# Substitutions in an antibody Fv against holo-[acyl-carrier-protein] synthase

The target is holo-[acyl-carrier-protein] synthase from unclassified Bacillota.

Target sequence: MIGVDIIKISRVYNLQDDFPERILSSDEYKRYLSFEDEENKARFLATRWASKEAYVKASGNKTIDFRKISVMSDESGRPHLYVNGKECGEVSLSHDGYAIAVVLIKE

Starting Fv, with heavy chain (HC) and light chain (LC) each numbered sequentially: VH: EVQLQESGPSLVKPSQTLSLTCSVTGDSIDKNSLSWIRKFPGNKLEYMGYINLPGNKYYHPSLKSRISITRDTSKNQHYLQLSSVTTEDTATYYCANPNLEYWGEGTLVTVSA VL: DIVLTQSPATLSVTPGDSVSLSCRASQSVKLLLHWYQQKSHESPRLLIKYANKLASGIPSRFSGSGSGTDFTLSINSVETEDFGMYFCQQDLKNPYTFGGGTKLEIK

Predicted complex (target, then binder):
């Protein structure tokens, strides 16, 4: 089961002020607030948003609370997707004016 | 919501290794990541270190040569080991979730001959 | 290390008074400054997260303000259950640090 989503990074500037808190897990929100500039914050938010949309497409779980999904990087910088603290499938991210995420869920 | 419970010996002799376990139940997003904090006599709190979801670890620099934080995700348990303890390591030890919202009850560990 | 300096060290008040506790950081912690209450023989209790967000289950008489290096915890109309220790904590940069605390005691 594969899901993909693309989000124009500039869209995040038009969202409600509480949007990051509504979709980011606590670990992601802490990381989001730590960025030095708005461009990095926007890219981080857009990639995590795209990852969670891609997860919904891959899993078919349309009712999941996005805050229960966490996309965190290991020491090598490789992203991993966690649902309720358990690693789930594979995720890959890219960005260039757009954020794209691909999620692969085995079985 | 997460429930956290520290366990281990309350008395440790100098030069030995202090070993504590934190058992985690409840909300699964907090089961695999954890922080350790200790409170010294005199109300001084020290953040000791953490392990996050991917397994990345951070240790306080003053403890880095003596501390080990590990986990067993199949048992929902996290472990703290602090080697070569001295009386200066006497403290109440807490485990807490990463954003420090849910804390264990704490366990007093006394280092005494 | 980021040093958090709390003042005053002790604050003696009568129930019904309104008070402010100060936390100053040696360098900017942005909004990653949190406030905890600890009563005798209890674990710390999160009051305020991210400088100004009330934690779940915390009475509205507690509020937080500030950003960067200068932060305030306010208690509007102190109640008898509010006496105890108050700590600020930053988690922007490792090592994460706590302030030395303010003791709120009955006059």
């Amino acid at each position: 089961m594969i899901g993909v989503d693309i989000i124009k990074i500039s869209r995040v500037y038009n969202l409600q002020d509480d949007f990051p808190e509504r979709i980011l897990s606590s670990d992601e929100y802490k990381r989001y607030l730590s960025f030095e500039d708005e461009e990095n914050k926007a890219r981080f938010l857009a990639t995590r948003w795209a990852s969670k949309e891609a997860y919904v497409k891959a899993s078919g779980n349309k009712t999941i609370d996005f805050r229960k999904i966490s996309v965190m990087s290991d020491e090598s910088g490789r992203p991993h997707l966690y649902v309720n603290g358990k690693e789930c499938g594979e995720v890959s991210l890219s960005h260039d004016g757009y954020a794209i995420a691909v999620v692969l869920i085995k079985e | 919501e997460v429930q956290l419970q520290e366990s281990g010996p309350s008395l440790v002799k100098p030069s030995q290794t202090l070993s504590l376990t934190c058992s985690v139940t409840g909300d699964s997003i907090d089961k695999n990541s954890l922080s350790w904090i200790r409170k010294f006599p005199g109300n001084k709190l020290e953040y000791m270190g953490y392990i996050n979801l991917p397994g990345n670890k951070y240790y306080h620099p003053s403890l880095k040569s003596r501390i080990s934080i590990t986990r067993d995700t199949s048992k929902n348990q996290h472990y703290l080991q602090l080697s070569s303890v001295t009386t200066e390591d006497t403290a109440t030890y807490y485990c807490a979730n990463p954003n420090l919202e849910y804390w264990g009850e704490g366990t007093l560990v006394t280092v005494s001959a | 290390d980021i040093v958090l300096t709390q003042s005053p060290a002790t604050l003696s008040v009568t129930p019904g008074d309104s008070v402010s506790l100060s936390c100053r950081a040696s360098q900017s912690v942005k909004l990653l400054l949190h406030w905890y209450q600890q009563k005798s023989h209890e674990s710390p209790r999160l009051l305020i997260k991210y400088a100004n967000k009330l934690a779940s289950g915390i009475p509205s008489r507690f509020s937080g303000s500030g950003s960067g290096t200068d932060f305030t915890l306010s208690i509007n109309s102190v109640e008898t259950e509010d006496f105890g220790m108050y700590f600020c904590q930053q988690d922007l940069k490792n090592p994460y640090t706590f302030g030395g605390g303010t003791k709120l005691e009955i006059k």

All structures and effects described here are computed predictions, and none has been confirmed by experiment.

## Design 1: HC I29M and LC K30R

HC I29 in CDR-H1 rests against target K68 and N84. LC K30 in CDR-L1 hydrogen-bonds to the backbone of target S34 and F35 and forms a salt bridge with E36. Together, the substitutions are expected to enhance affinity, and this becomes the working design.

HC M29 touches target N84. LC R30 bonds to the backbone of target F35 and lies against E36 without the salt bridge, close to the like-charged K41. These contacts do not explain the gain.

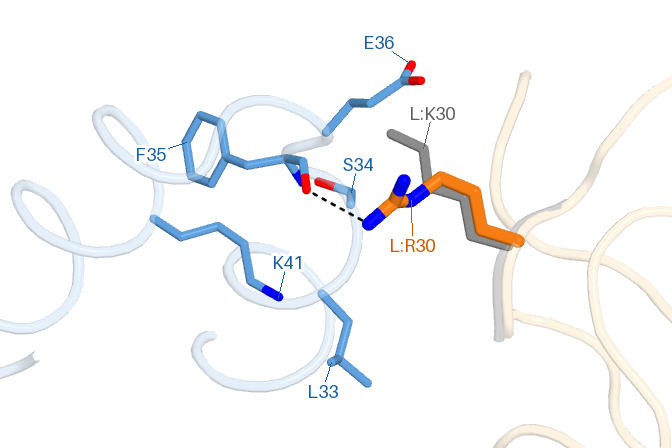
LC K30R beside target L33, S34, F35, E36 and K41, with the old side chain gray, the new one orange and target residues blue. These views use one predicted model apiece and draw its polar contacts as dashes; the text counts only contacts that most of the models share.

## Design 2: HC P54M, HC N56Y and LC Y50R

In CDR-H2, HC P54 fits against target M72, S73, D74 and Y82, while HC N56 hydrogen-bonds to the backbone of target S73 and E75. LC Y50 in CDR-L2 covers target Y29 and L33. Relative to the working design, the combination is predicted to be severely damaging.

No reliable binding arrangement emerges. The larger CDR-H2 side chains may not fit so close to the target backbone, although the lost LC tyrosine could also be responsible.

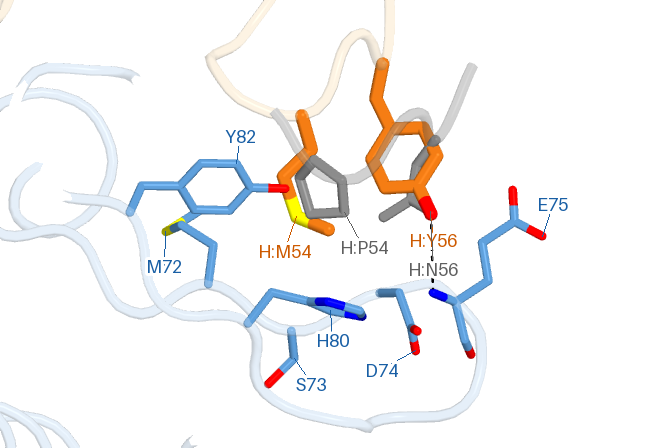
HC P54M and N56Y with target M72 to E75, H80 and Y82.

## Design 3: HC L53S, HC N56F and LC K53R

HC L53 in CDR-H2 contacts target Y82 and G85, HC N56 bonds to the target backbone, and LC K53 in CDR-L2 forms a salt bridge with target E21. Replacing them is expected to reduce affinity sharply.

The Fv cannot be placed with confidence. Serine offers little nonpolar surface and a phenylalanine side chain cannot reproduce asparagine's hydrogen bonds, so either may contribute.

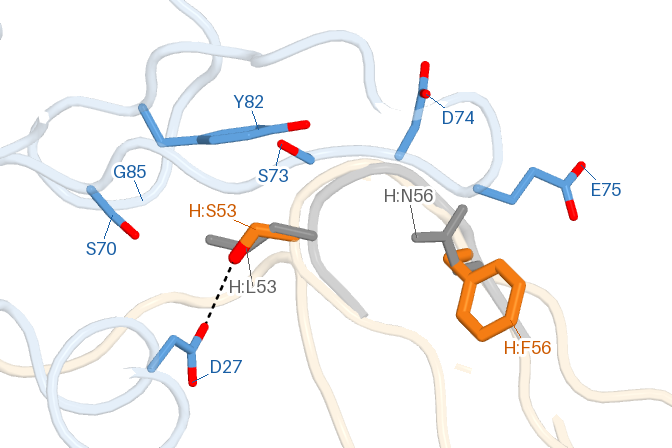
HC L53S and N56F near target S73, D74, E75, Y82 and G85.

## Design 4: HC L53D, HC K57I and LC Y50I

HC L53 lies on target Y82 and G85, nearby HC K57 only grazes target E75, and LC Y50 meets target Y29 and L33. These substitutions are predicted to destabilize the complex greatly.

The modelled arrangement is too uncertain to assign contacts. One plausible cost is placing a charged aspartate where leucine meets an aromatic ring.

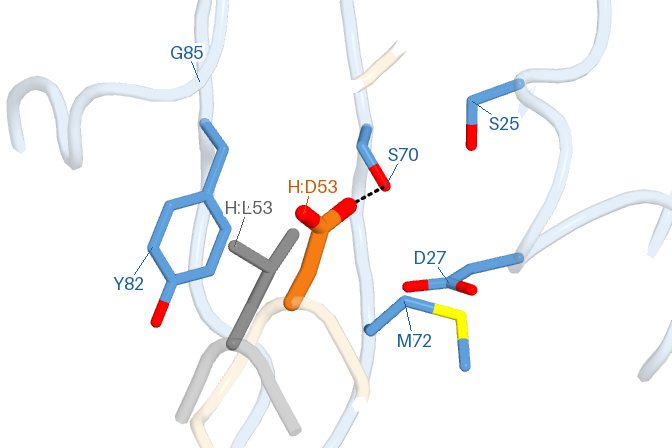
HC L53D with target D27, S70, M72, Y82 and G85.

## Design 5: HC N56H and LC Y50I

HC N56 bonds to the backbone of target S73 and E75 and touches D74, while LC Y50 rests on target Y29 and L33. The pair is predicted to be highly damaging.

HC H56 touches target E75 but makes no backbone bonds, and LC I50 keeps the tyrosine's partners. HC P54 separates from target Y82, and LC L92 from target S34. New interactions, including a salt bridge from LC K49 to target E21, apparently fail to offset the loosened CDR-H2 contact.

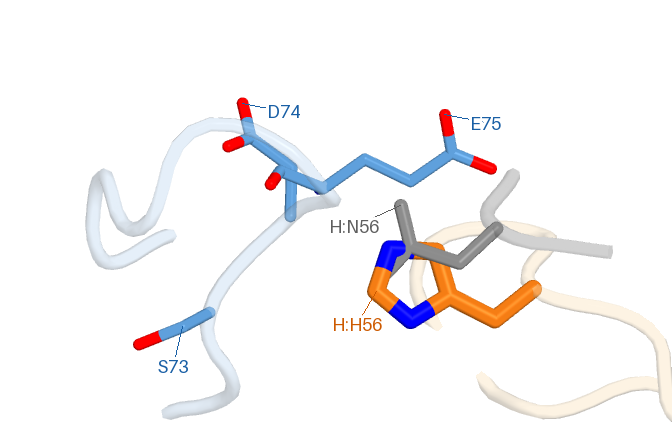
HC N56H beside target S73, D74 and E75.

## Design 6: LC L32I and LC Y96V

LC L32 in CDR-L1 contacts target L33, and LC Y96 in CDR-L3 hydrogen-bonds to target K30 on the same helix. This design is expected to reduce affinity substantially.

LC I32 still reaches target L33, but LC V96 hardly meets target K30. Valine is short and has no hydroxyl, making the lost hydrogen bond a likely cause, though neither substitution is tested alone.

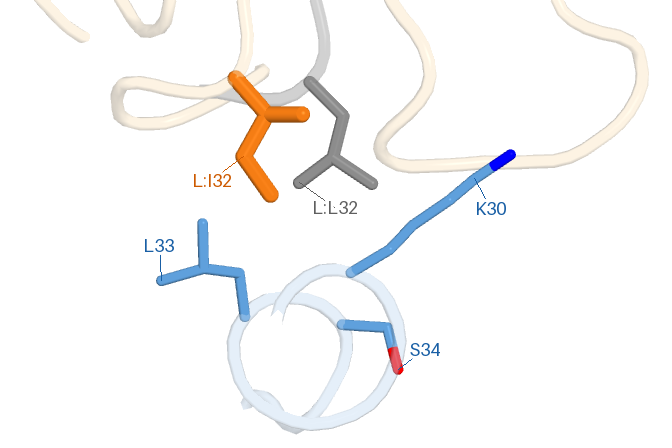
LC L32I with target K30, L33 and S34.

## Design 7: HC N32Y and LC K53Y

HC N32 in CDR-H1 bonds to the backbone of target G85, and LC K53 pairs with target E21. Tyrosines at both positions are predicted to destabilize the complex markedly.

HC Y32 lies against target G85 and K86 without the hydrogen bond, and LC Y53 finds no lasting partner. LC Y96 also loses its bond to target K30. The added packing probably cannot replace these polar interactions.

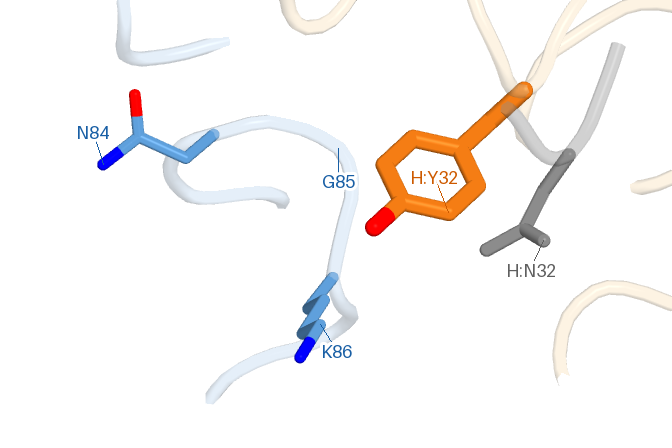
HC N32Y beside target N84, G85 and K86.

## Design 8: HC L34A and HC P98S

Neither HC L34 in CDR-H1 nor HC P98 in CDR-H3 makes consistent contact with the target. The substitutions are predicted to be advantageous, and both enter the working design.

HC S98 now hydrogen-bonds to target D27, while HC A34 remains out of contact. A small hydroxyl donor suits a carboxylate and may account for the gain, even though HC D30 now approaches the same negative charge. An indirect effect of the alanine remains possible.

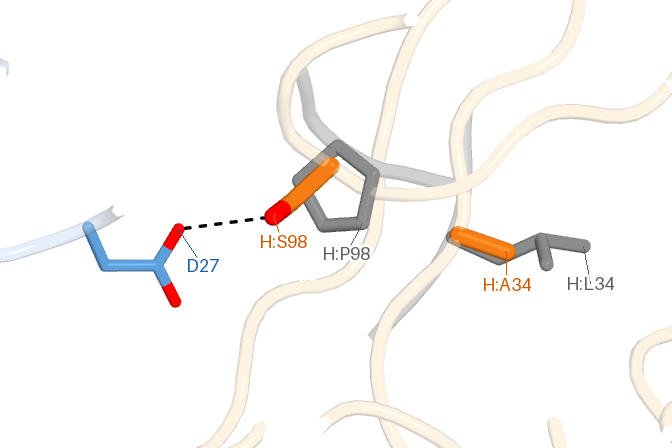
HC P98S and L34A with target D27.

## Design 9: HC M29T, HC S98Y and LC D91W

In the updated working design, HC M29 contacts target R67, K68 and N84 and shares a backbone hydrogen bond with G85. HC S98 bonds to target D27, and LC D91 in CDR-L3 holds target K30 through packing and a backbone bond. The changes are expected to reduce affinity.

HC T29 retains only target K68 and N84, HC Y98 touches target D27 without bonding, and LC W91 preserves the aspartate's contacts. The HC losses seem to outweigh new bonds from HC N99 to target S26 and D27.

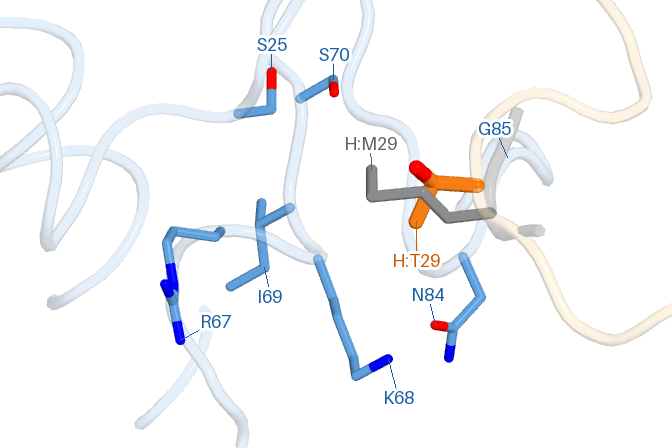
HC M29T near target R67, K68, N84 and G85.

## Design 10: HC M29D and HC L53F

HC M29 sits among target R67, K68 and N84, and HC L53 meets target Y82 and G85. Exchanging both is predicted to be very damaging.

HC D29 touches target N84 and G85, and HC F53 spreads over target D27, S70, M72 and Y82. However, HC P54 leaves target Y82 and LC D91 loses its backbone bond to target K30. The larger ring may gain its contacts by displacing other parts of the interface.

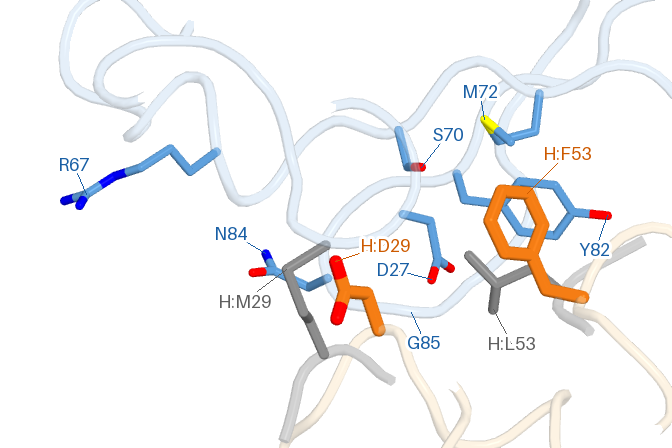
HC L53F and M29D among target D27, R67, S70, M72, Y82, N84 and G85.

## Design 11: HC M29D, LC D91L and LC L92F

HC M29 contacts target R67, K68 and N84, while LC D91 and L92 in CDR-L3 meet target K30 and S34, respectively. This set is predicted to be tolerated, with essentially no change, and the working design is retained.

HC D29 shifts to bond with target S26 and touch S25 and K68. LC F92 only brushes target S34. LC L91 keeps the bond to target K30, which uses the binder's backbone and so needs no acidic side chain. Tolerance of HC M29D here suggests that HC L53F is the larger liability in design 10.

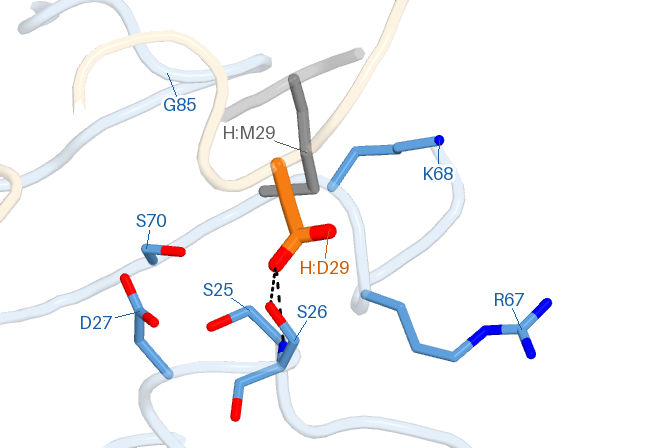
HC M29D with target S25, S26, R67, K68 and G85.

## Design 12: HC L53F and LC Y96N

HC L53 rests on target Y82 and G85, and LC Y96 bonds to target K30. The two replacements are predicted to destabilize the complex severely.

HC F53 touches target D27 and Y82, and LC N96 has no persistent contact. Target K30 also loses its packing with LC L32 and its backbone bond with LC D91. Release of this lysine is a likely cost, despite a new salt bridge between HC D27 and target K68.

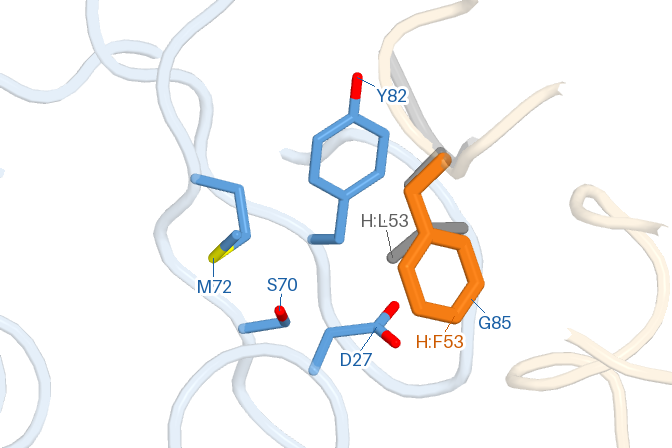
HC L53F beside target D27, S70, M72, Y82 and G85.

## Design 13: HC L53P and LC L32M

The HC leucine contacts target Y82 and G85, and the LC leucine contacts target K30 and L33. Substituting both is expected to reduce affinity greatly.

HC P53 touches target Y82 and bonds to it through the binder's backbone, but HC P54 loses that tyrosine. LC M32 keeps only target L33, and LC Y50 parts from target K30. Both regions appear to fit less closely.

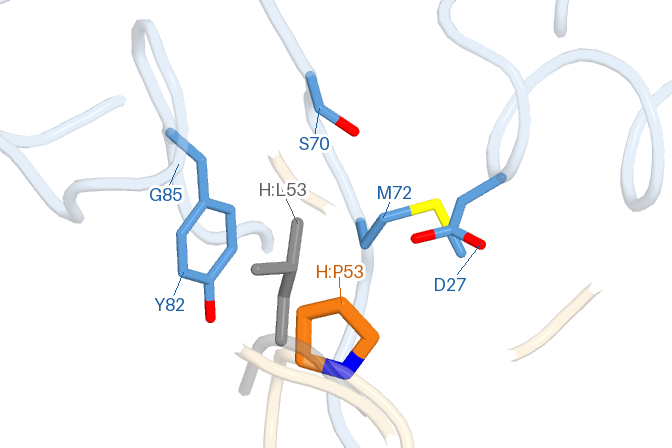
HC L53P near target D27, S70, M72, Y82 and G85.

## Design 14: HC N56K, LC Y50I and LC D91Q

HC N56 bonds to the backbone of target S73 and E75, LC Y50 spans target Y29, K30 and L33, and LC D91 adjoins target K30. The result is predicted to be strongly damaging.

HC K56 merely touches target E75, and LC I50 misses target K30. LC Q91 bonds to that lysine, but LC Y96 no longer does. As in design 5, the lost CDR-H2 bonds are a plausible cause that cannot be separated from LC Y50I.

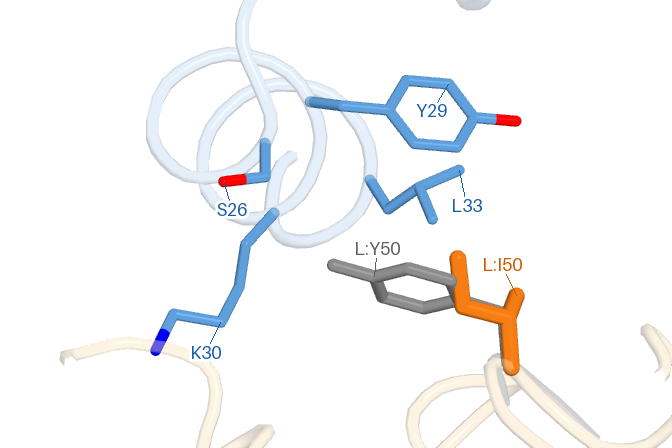
LC Y50I with target S26, Y29, K30 and L33.

## Design 15: HC S28E, HC D30H and HC N32G

Within CDR-H1, HC S28 has no regular partner, HC D30 lies near the like-charged target D27, and HC N32 bonds to the backbone of target G85. The substitutions are predicted to stabilize the complex, and all three join the working design.

HC E28 skims target N84 and G85, while HC H30 and G32 make no lasting contact. HC N52 and L53 both gain packing against target M72. Relief of charge repulsion and closer seating of CDR-H2 may together outweigh the lost hydrogen bond.

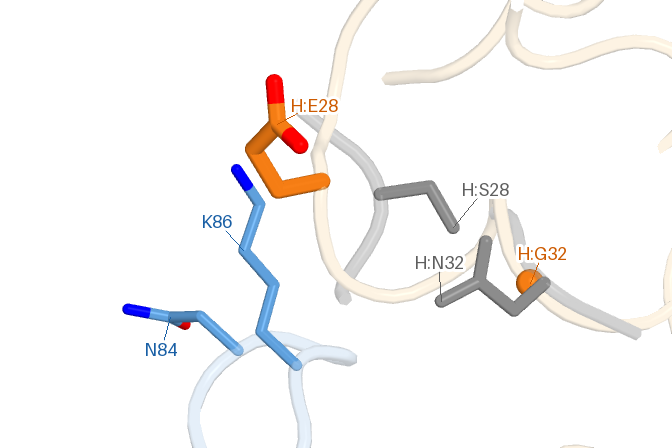
HC S28E and N32G near target N84 and K86, with the old binder superimposed on the new pose.

## Design 16: HC D27R and HC P54A

HC D27 in CDR-H1 makes only glancing contact with target K68, whereas HC P54 nestles against target M72, S73, D74 and Y82. This pair is expected to reduce affinity steeply.

HC R27 has no stable partner, and HC A54 keeps only target Y82. Contacts also weaken between HC N56 and target E75, and between the LC and target K30. Alanine probably lacks the shape and rigidity of the proline ring, though the charge reversal may contribute.

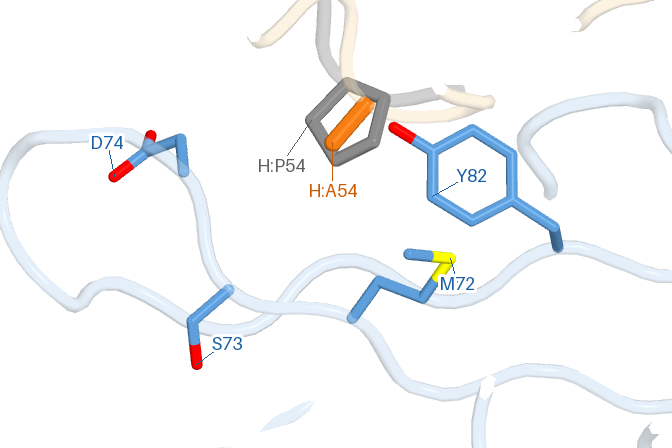
HC P54A beside target M72, S73, D74 and Y82.

## Design 17: HC L53K, LC L32G and LC Y50M

HC L53 now contacts target M72 and Y82. LC L32 and Y50 share target K30 and L33, with the tyrosine also reaching target Y29. Changing all three is predicted to destabilize the complex heavily.

No dependable pose is obtained. The loss may reflect disrupted nonpolar packing on both chains, since lysine adds a charge and glycine removes a side chain.

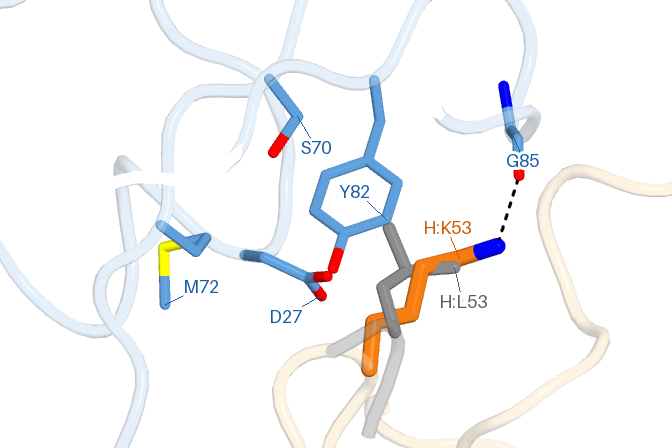
HC L53K with target D27, S70, M72, Y82 and G85.

## Design 18: HC P54D, HC S98T and LC K53E

HC P54 lies on target M72 to D74 and Y82, HC S98 bonds to target D27, and LC K53 pairs with target E21. These substitutions are predicted to be highly damaging.

The Fv adopts a different pose, with salt bridges from HC D54 to target R31 and from LC E53 to target R67. HC T98 still bonds to target D27. The new carboxylates may be disfavored near target D74 and E21 in the original orientation.

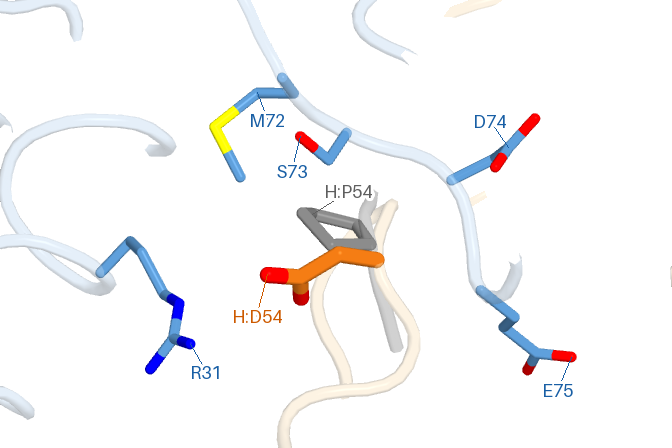
HC P54D with target R31 and M72 to E75, with the old binder superimposed on the new pose.

## Final design and what the predictions favor

Design 15 is the best overall and is expected to enhance affinity greatly over the starting Fv. It carries HC S28E, I29M, D30H, N32G, L34A and P98S, together with LC K30R.

Final sequence: VH: EVQLQESGPSLVKPSQTLSLTCSVTGDEMHKGSASWIRKFPGNKLEYMGYINLPGNKYYHPSLKSRISITRDTSKNQHYLQLSSVTTEDTATYYCANSNLEYWGEGTLVTVSA VL: DIVLTQSPATLSVTPGDSVSLSCRASQSVRLLLHWYQQKSHESPRLLIKYANKLASGIPSRFSGSGSGTDFTLSINSVETEDFGMYFCQQDLKNPYTFGGGTKLEIK

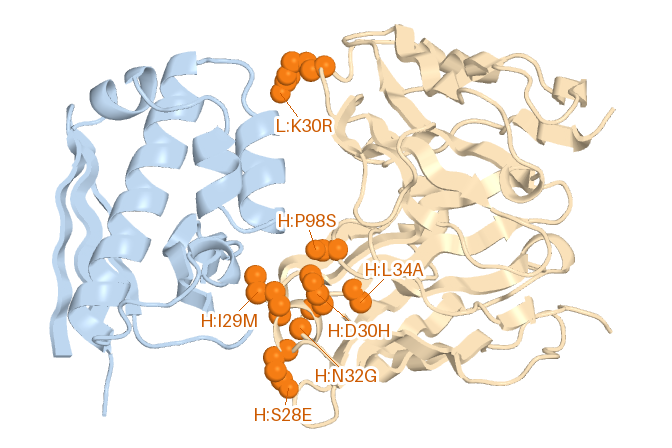
The whole final complex, with the target pale blue, the binder pale orange and side chains that differ from the start as orange spheres.

Because every design combines substitutions, preferences at single positions are inferences. Around target M72 to E75 and Y82, the predictions favor a compact CDR-H2: leucine at HC 53 and proline at HC 54 for nonpolar packing, and asparagine at HC 56 to bond to the target backbone.

Along the target helix bearing D27, Y29, K30 and L33, they favor a small hydrogen-bond donor at HC 98, leucine at LC 32, and tyrosines at LC 50 and 96. At the margins, LC K53 pairs with target E21, LC R30 bonds to the target backbone from L33 to F35, and HC M29 lies against target K68 and N84. HC 29, LC 91 and LC 92 accept other side chains in at least one combination.

The predictions disfavor aromatic, polar or proline replacements at HC 53, bulkier residues at HC 56, and loss of HC P54 or either of those LC tyrosines. They also suggest keeping acidic side chains away from target D27, E21 and D74, and avoiding new contacts that come at the expense of the CDR-H2 fit or the hold on target K30.